The target was a Crp/Fnr family transcriptional regulator from Bauldia: MNGVIEDGIAAAMGRAGVPVRTYHQGAVVFVKDDEADCAYVVKTGRVEIREKGRVLESIGPGEIFGEVGMIDRGRRSASAVAIEPTEVHMIDREAFDRLVRGDAEFSLAIMRDLARRLRSMNAHQSPPTGLPLAPGLGGRRSAG

The starting design was a 64-residue minibinder: SETSRRIERLVEQIEEAERTNRELERRRRGAGAPTEEEEREFEEQRLEILLGLAPVYRILVAMQ

Predicted complex (target, then binder):
């Protein structure tokens, strides 16, 4: 049960002909304060958006990241790290402009993603249990 | 809460932009075979709708 049956961002990426990049687990896609000269869409895998050791977002297939600086003309507001083997569509400034102007589904996908991020902030007051920064290292014991 | 109301207002701005985008696409489809100038106008409107959300993105970054 996902949005695969609707015309999705993956179809827009195929029509646009943008290149695919591959990142190994642990690879840094960009670092906070870098220039924001491209955006990305996850094709396979997963990326975390991080700032000062906090995980801000977890980005999966069909979701965009790195688009903030393309829209507000700022620098990267956080770092992005692949947490598993990941393929992304890479959208440079020219391709971003072309997609926004020419592909209504791309624009709608960006808007839905922004709304999802905002709603996630409202619902989420603390980090979810059992997720990415493995807070439960195996070295701690409870002795009776 | 104040934070929850602020987020709701931002989400409403996004939903309004989505509706505007869908209305624009409905109008484009109803135009049949638009001229190059008409197509350029639709493209500019799409861009303007998304760029109008730049303040929402700035607020999101500041809240994180």
């Amino acid at each position: 049960m996902n949005g695969v049956i609707e015309d999705g961002i993956a179809a827009a990426m195929g029509r646009a002909g943008v290149p695919v990049r591959t990142y190994h687990q642990g690879a840094v896609v960009f670092v906070k304060d870098d220039e924001a000269d491209c955006a990305y869409v996850v094709k396979t895998g997963r990326v975390e958006i991080r700032e000062k050791g906090r995980v801000l977002e977890s980005i999966g297939p069909g979701e965009i990241f790195g688009e903030v600086g393309m829209i507000d003309r700022g620098r990267r507001s956080a770092s992005a790290v692949a947490i598993e083997p990941t393929e992304v569509h890479m959208i440079d400034r020219e391709a971003f402009d072309r997609l926004v102007r020419g592909d209504a589904e791309f624009s709608l996908a960006i808007m839905r993603d922004l709304a999802r991020r905002l709603r996630s902030m409202n619902a989420h007051q603390s980090p979810p249990t059992g997720l990415p920064l493995a807070p439960g290292l195996g070295g701690r014991r409870s002795a009776g | 809460s104040e934070t929850s109301r602020r987020i709701e207002r931002l989400v409403e701005q996004i939903e309004e932009a989505e509706r505007t985008n869908r209305e624009l696409e409905r109008r484009r489809r109803g135009a049949g075979a638009p001229t190059e100038e008409e197509e350029r106008e639709f493209e500019e409107q799409r861009l303007e709708i998304l760029l109008g959300l730049a303040p929402v993105y700035r607020i999101l970054v500041a809240m994180q």

The binder's two helices lay against a hydrophobic patch formed by the target's Ile71, Val100, Leu108, Met111, Leu114, Leu118 and Met121, bordered by its charged Asp72, Arg101, Arg112 and Arg119. All structures and outcomes here were predicted rather than measured, and real binding may differ. Each step mutated the template, meaning the best design so far.

## Step 1: Arg58His

Arg58, in the binder's second helix, rested against target Asp72. With Arg58His, the binder was predicted to bind far less avidly. Histidine hardly reached Asp72, and binder Leu47, Leu50 and Val61 lost contacts too. A shorter, mostly neutral side chain probably suited this acidic spot poorly.

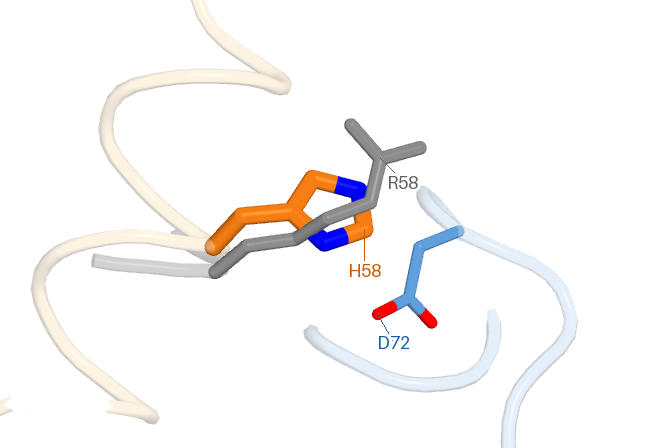
Arg58His beside target Asp72, with the old side chain gray, the new one orange and target residues blue. Only one of the repeated predictions is pictured each time, with dashes for its possible hydrogen bonds; a bond that most other predictions lack is treated as absent in the text.

## Step 2: Arg19Glu

Arg19, in the binder's first helix, had no lasting contact with the target. Arg19Glu was computed to be roughly binding-neutral and was not kept. Glutamate found no partner either, which likely explained why reversing the charge mattered so little.

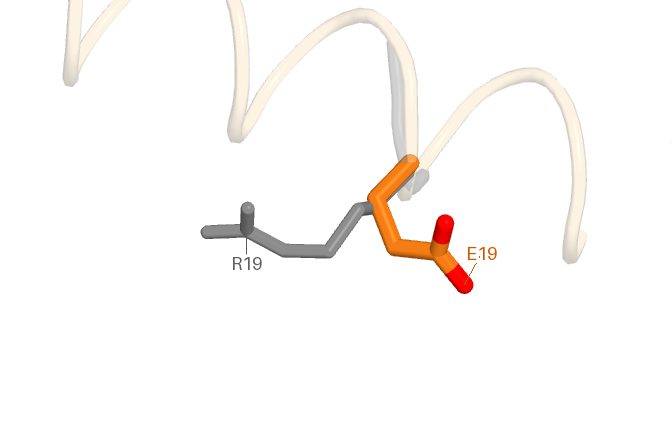
Arg19Glu, with no target residue near enough to show.

## Step 3: Ile7Glu

Ile7, in the binder's first helix, nestled against target Leu118, Met121 and Asn122. Variant Ile7Glu behaved in the model as a severely compromised binder. It could not be placed reliably on the target, plausibly because burying a charge against leucine and methionine is costly.

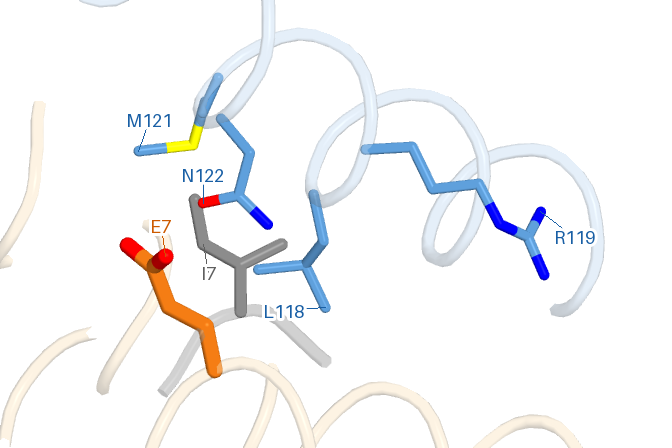
Ile7Glu among target Leu118, Arg119, Met121 and Asn122.

## Step 4: Leu50Val

Leu50, in the binder's second helix, sat among target Ile71, Val100, Ile110 and Met111. With Leu50Val, much weaker binding was expected. Valine still touched the first two but lost Ile110 and Met111, suggesting that it was too short to fill the pocket.

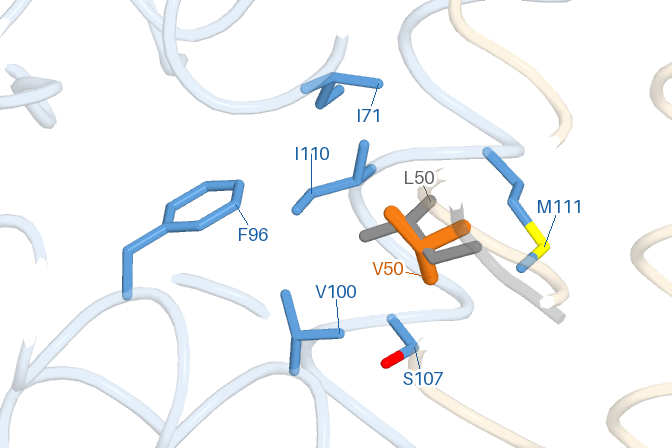
Leu50Val with target Ile71, Val100, Ile110 and Met111.

## Step 5: Glu18Phe

Glu18, in the binder's first helix, touched target Leu108 and Met111 and hydrogen-bonded to the backbone of target Arg112. Glu18Phe greatly hindered predicted binding. No dependable complex emerged, so the cause was uncertain, though a bulky ring may have fitted this partly charged edge poorly.

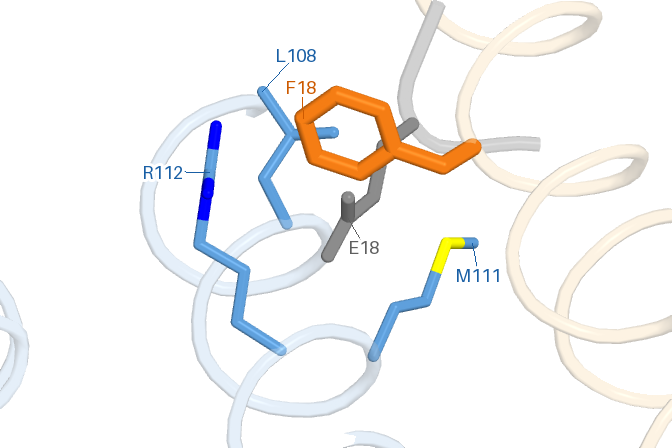
Glu18Phe near target Leu108, Met111 and Arg112.

## Step 6: Glu15Trp and Val56Tyr

Binder Glu15, in the first helix, formed a salt bridge with target Arg119, while Val56, in the second, touched target Leu114. The variant carrying Glu15Trp and Val56Tyr was modelled as a far poorer binder. Its position on the target was unresolved. Loss of the charge pair or crowding by either ring could have been responsible.

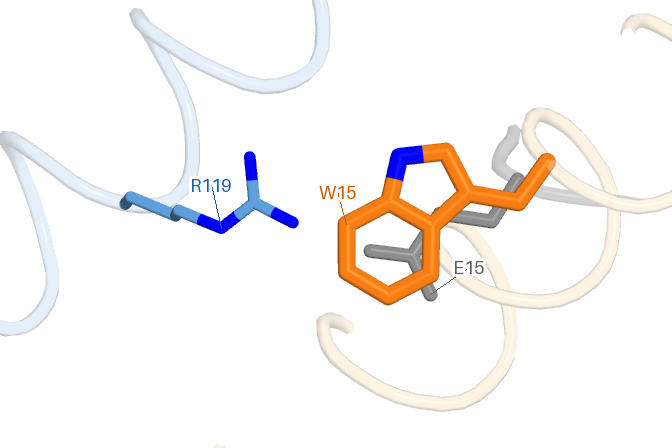
Glu15Trp beside target Arg119, with the variant overlaid on the earlier design's pose.

## Step 7: Arg46Gln and Tyr57Arg

In the binder's second helix, Arg46 hydrogen-bonded to the backbone of target Arg101 and touched Ala104, while binder Tyr57 lay against target Glu67, Val68, Ile71 and Leu114. With Arg46Gln and Tyr57Arg, the binder was predicted to bind more avidly, and this variant replaced the starting design as the template.

The binder shifted on the target. Its Gln46 hydrogen-bonded to target Ser107 and touched Met111. Its Arg57 formed a salt bridge with target Glu57 and met Val68, Leu118 and Met121, although it neared the target's like-charged Arg117. Binder Glu8 paired with target Arg119 and binder Phe42 reached target Ala104, while the first helix gave up some hydrophobic contacts. The new polar pairings may have helped, but this step alone could not divide the credit between the mutations.

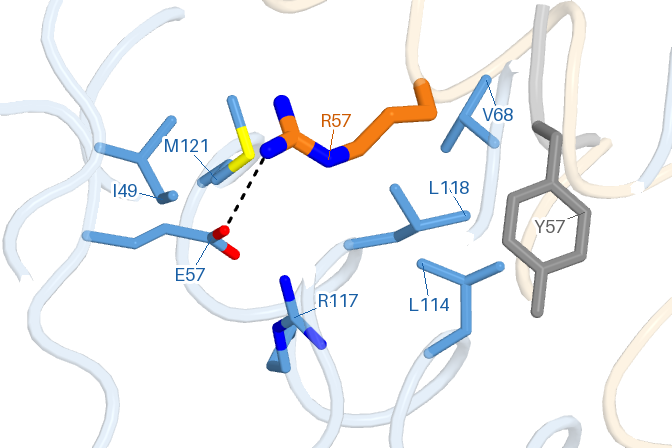
Tyr57Arg among target Glu57, Val68, Arg117, Leu118 and Met121, with the old binder overlaid on the new pose.

## Step 8: Arg57Tyr

Binder Arg57 lay near both its salt-bridge partner, target Glu57, and the positive target Arg117. For this binder, the reversion Arg57Tyr helped predicted binding, and the variant became the template. Tyrosine hydrogen-bonded to target Glu57 and kept the contacts with Val68, Leu118 and Met121. Its neutral ring probably suited these hydrophobic neighbours while avoiding repulsion from Arg117.

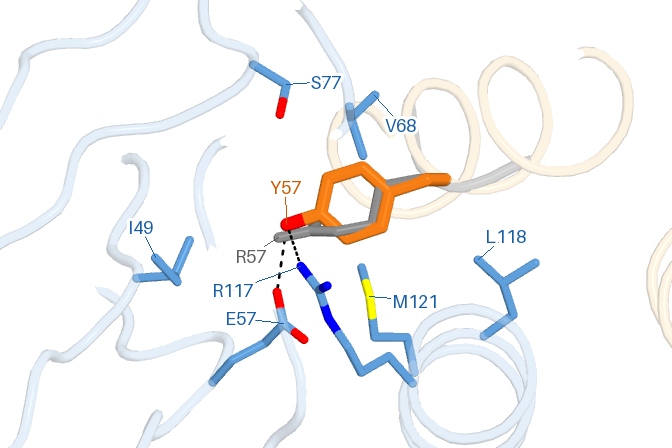
Arg57Tyr among target Glu57, Val68, Arg117, Leu118 and Met121.

## Step 9: Leu50Ile and Leu51Ile

Binder Leu50 still occupied its pocket, and the adjacent Leu51 touched target Ile71. The variant with Leu50Ile and Leu51Ile behaved computationally as a badly compromised binder. Ile50 lay instead along target residues Arg101 to Ala104, and Ile51 had no stable partner. Branching next to the backbone may have spoiled the fit, as it may have for valine at position 50, though neither isoleucine was tested alone.

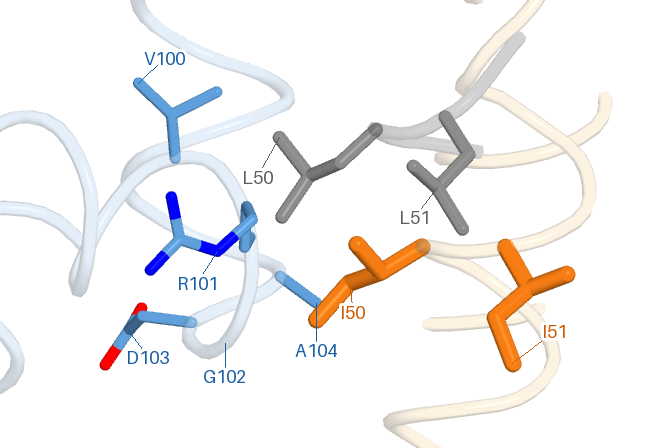
Leu50Ile and Leu51Ile near target Val100 to Ala104, with the old binder overlaid on the new pose.

## Step 10: Glu18Lys

In this template, binder Glu18 touched target Leu108 and formed a salt bridge with target Arg112. With Glu18Lys, the binder was expected to bind far less avidly. Lysine touched target Leu108 and Met111 but brought a positive charge near Arg112. The binder shifted, and its Glu8 parted from target Arg119. Exchanging attraction for repulsion was the likely cause.

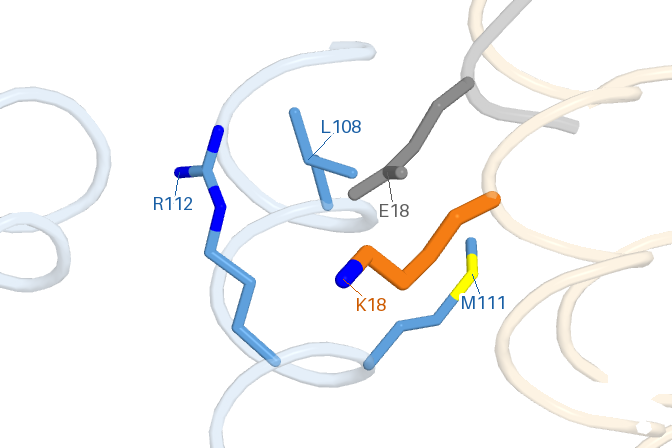
Glu18Lys near target Leu108, Met111 and Arg112, with the old binder overlaid on the new pose.

## Step 11: Ser4Ala

Ser4, early in the binder's first helix, hydrogen-bonded to target Asn122. Ser4Ala was essentially binding-neutral in the prediction, and the template stood. Alanine only grazed Asn122, so the hydrogen bond apparently added little, perhaps because water could replace it.

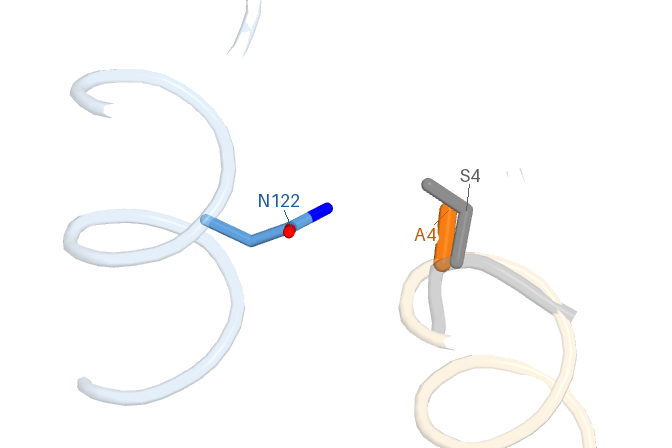
Ser4Ala beside target Asn122.

## Step 12: Val61Ile

Val61, late in the binder's second helix, touched target Leu56. Variant Val61Ile was modelled as about equivalent to the template and was not adopted. Isoleucine kept that contact and also reached target Ser77, a gain probably too peripheral to matter.

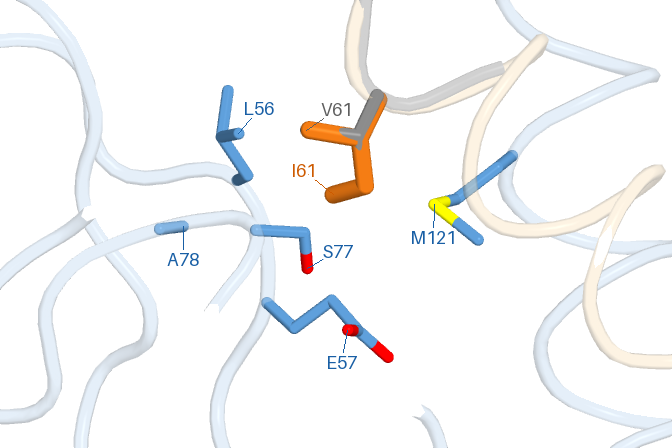
Val61Ile near target Leu56 and Ser77.

## Step 13: Thr3Ile

Thr3, near the binder's amino terminus, only brushed target Asn122. With Thr3Ile, the binder was predicted to bind much as before, and threonine was retained. Isoleucine made the same glancing contact, so its added hydrophobic surface presumably went unused.

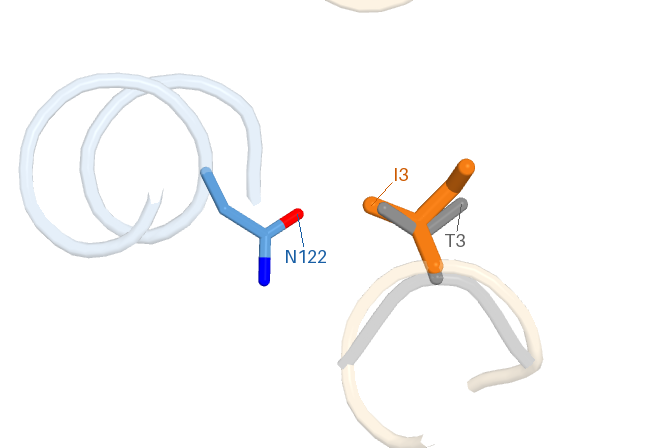
Thr3Ile beside target Asn122.

## Step 14: Phe42Trp and Gln46Phe

In the binder's second helix, Phe42 and Gln46 both touched target Ala104, and Gln46 also met target Met111 and hydrogen-bonded to Ser107. Together, Phe42Trp and Gln46Phe hindered computed binding and were discarded. Trp42 stayed on Ala104, while Phe46 contacted target Ala104, Ser107, Leu108 and Met111 without the hydrogen bond. The extra packing may not have repaid that loss, although the tryptophan could also have contributed.

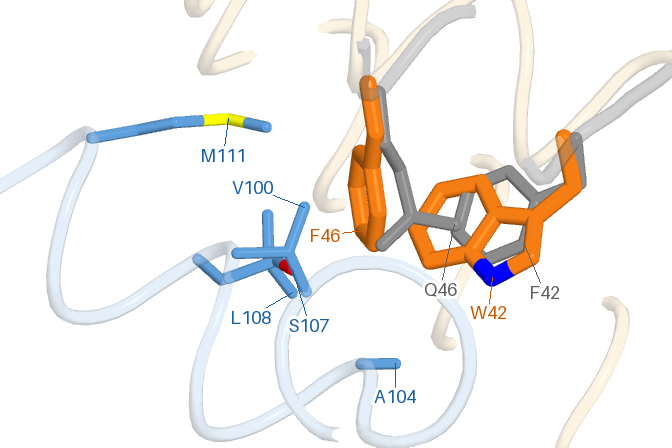
Phe42Trp and Gln46Phe near target Ala104, Ser107, Leu108 and Met111.

## Step 15: Glu18Phe and Gln64Thr

Binder Glu18 paired with target Arg112, and the binder's terminal Gln64 touched target Leu56. The variant with Glu18Phe and Gln64Thr was predicted to be a much weaker binder. No trustworthy placement was found. Glu18Phe alone had done the same to the starting design, making it the likelier cause.

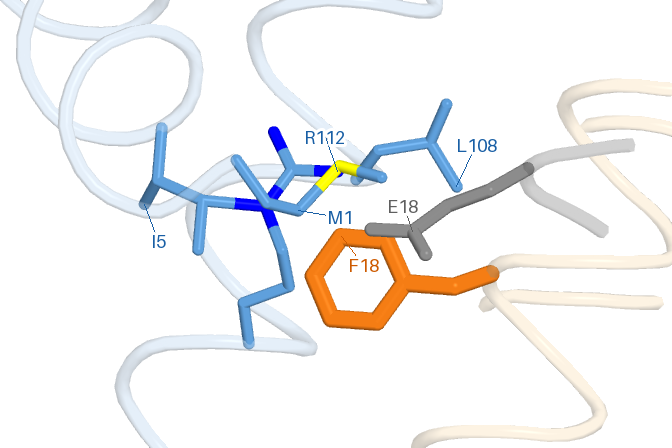
Glu18Phe near target Leu108 and Arg112, with the variant overlaid on the earlier design's pose.

## Step 16: Glu43Gln

Glu43, in the binder's second helix, made only marginal contact with target Arg101. Glu43Gln was computed to leave binding about unchanged and was not carried forward. Glutamine hydrogen-bonded to the backbone of Arg101, perhaps merely offsetting a weak charge attraction that was lost.

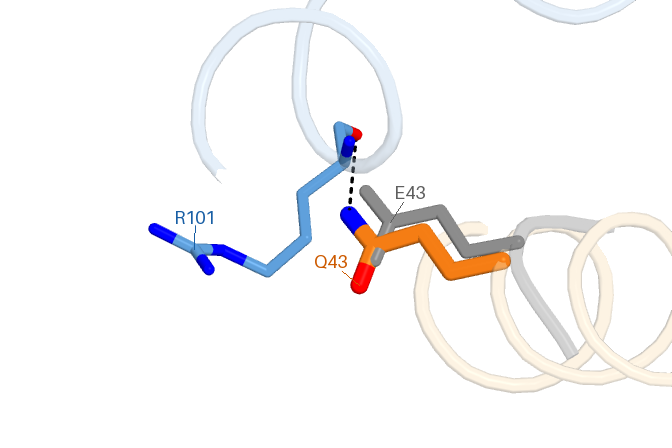
Glu43Gln beside target Arg101.

## The resulting design

The best design was the template from step 8: SETSRRIERLVEQIEEAERTNRELERRRRGAGAPTEEEEREFEEQQLEILLGLAPVYRILVAMQ

It was predicted to bind far better than the starting design. Because Tyr57 had been restored, the two differed only by Arg46Gln, which isolated that mutation as the source of the gain. Removing a positive charge near target Arg101 and adding a hydrogen bond to target Ser107 may have let the binder settle into a better position.

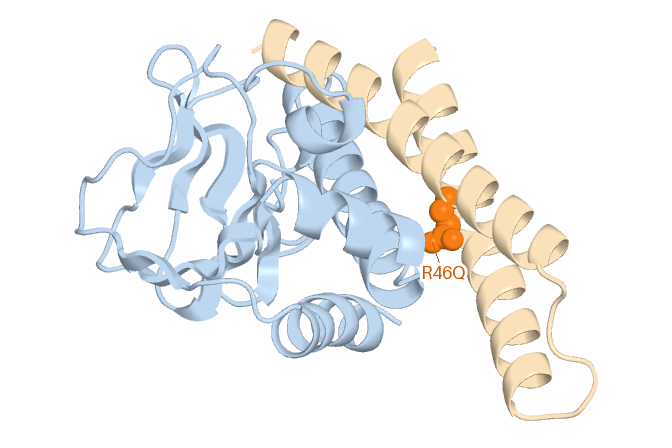
The final complex, with the target pale blue, the binder pale orange and the side chain changed by Arg46Gln as orange spheres.

For this target, the predictions favored a hydrophobic centre surrounded by well-matched polar groups. In the binder, that meant isoleucine at position 7 against target Leu118, and leucine at 50 in the pocket between target Ile71 and Met111. Around these, they favored glutamine at 46 for target Ser107, tyrosine at 57 for target Glu57 and its hydrophobic neighbours, glutamate at 18 opposite target Arg112, and arginine at 58 opposite target Asp72.

They disfavored a negative charge at binder position 7, branching near the backbone at 50, lysine or phenylalanine at 18, and histidine at 58. Adding aromatic bulk at 15 and 56 together, or at 42 and 46 together, also fared poorly. Positions 3, 4, 19, 43 and 61 tolerated the mutations tried but offered no predicted gain.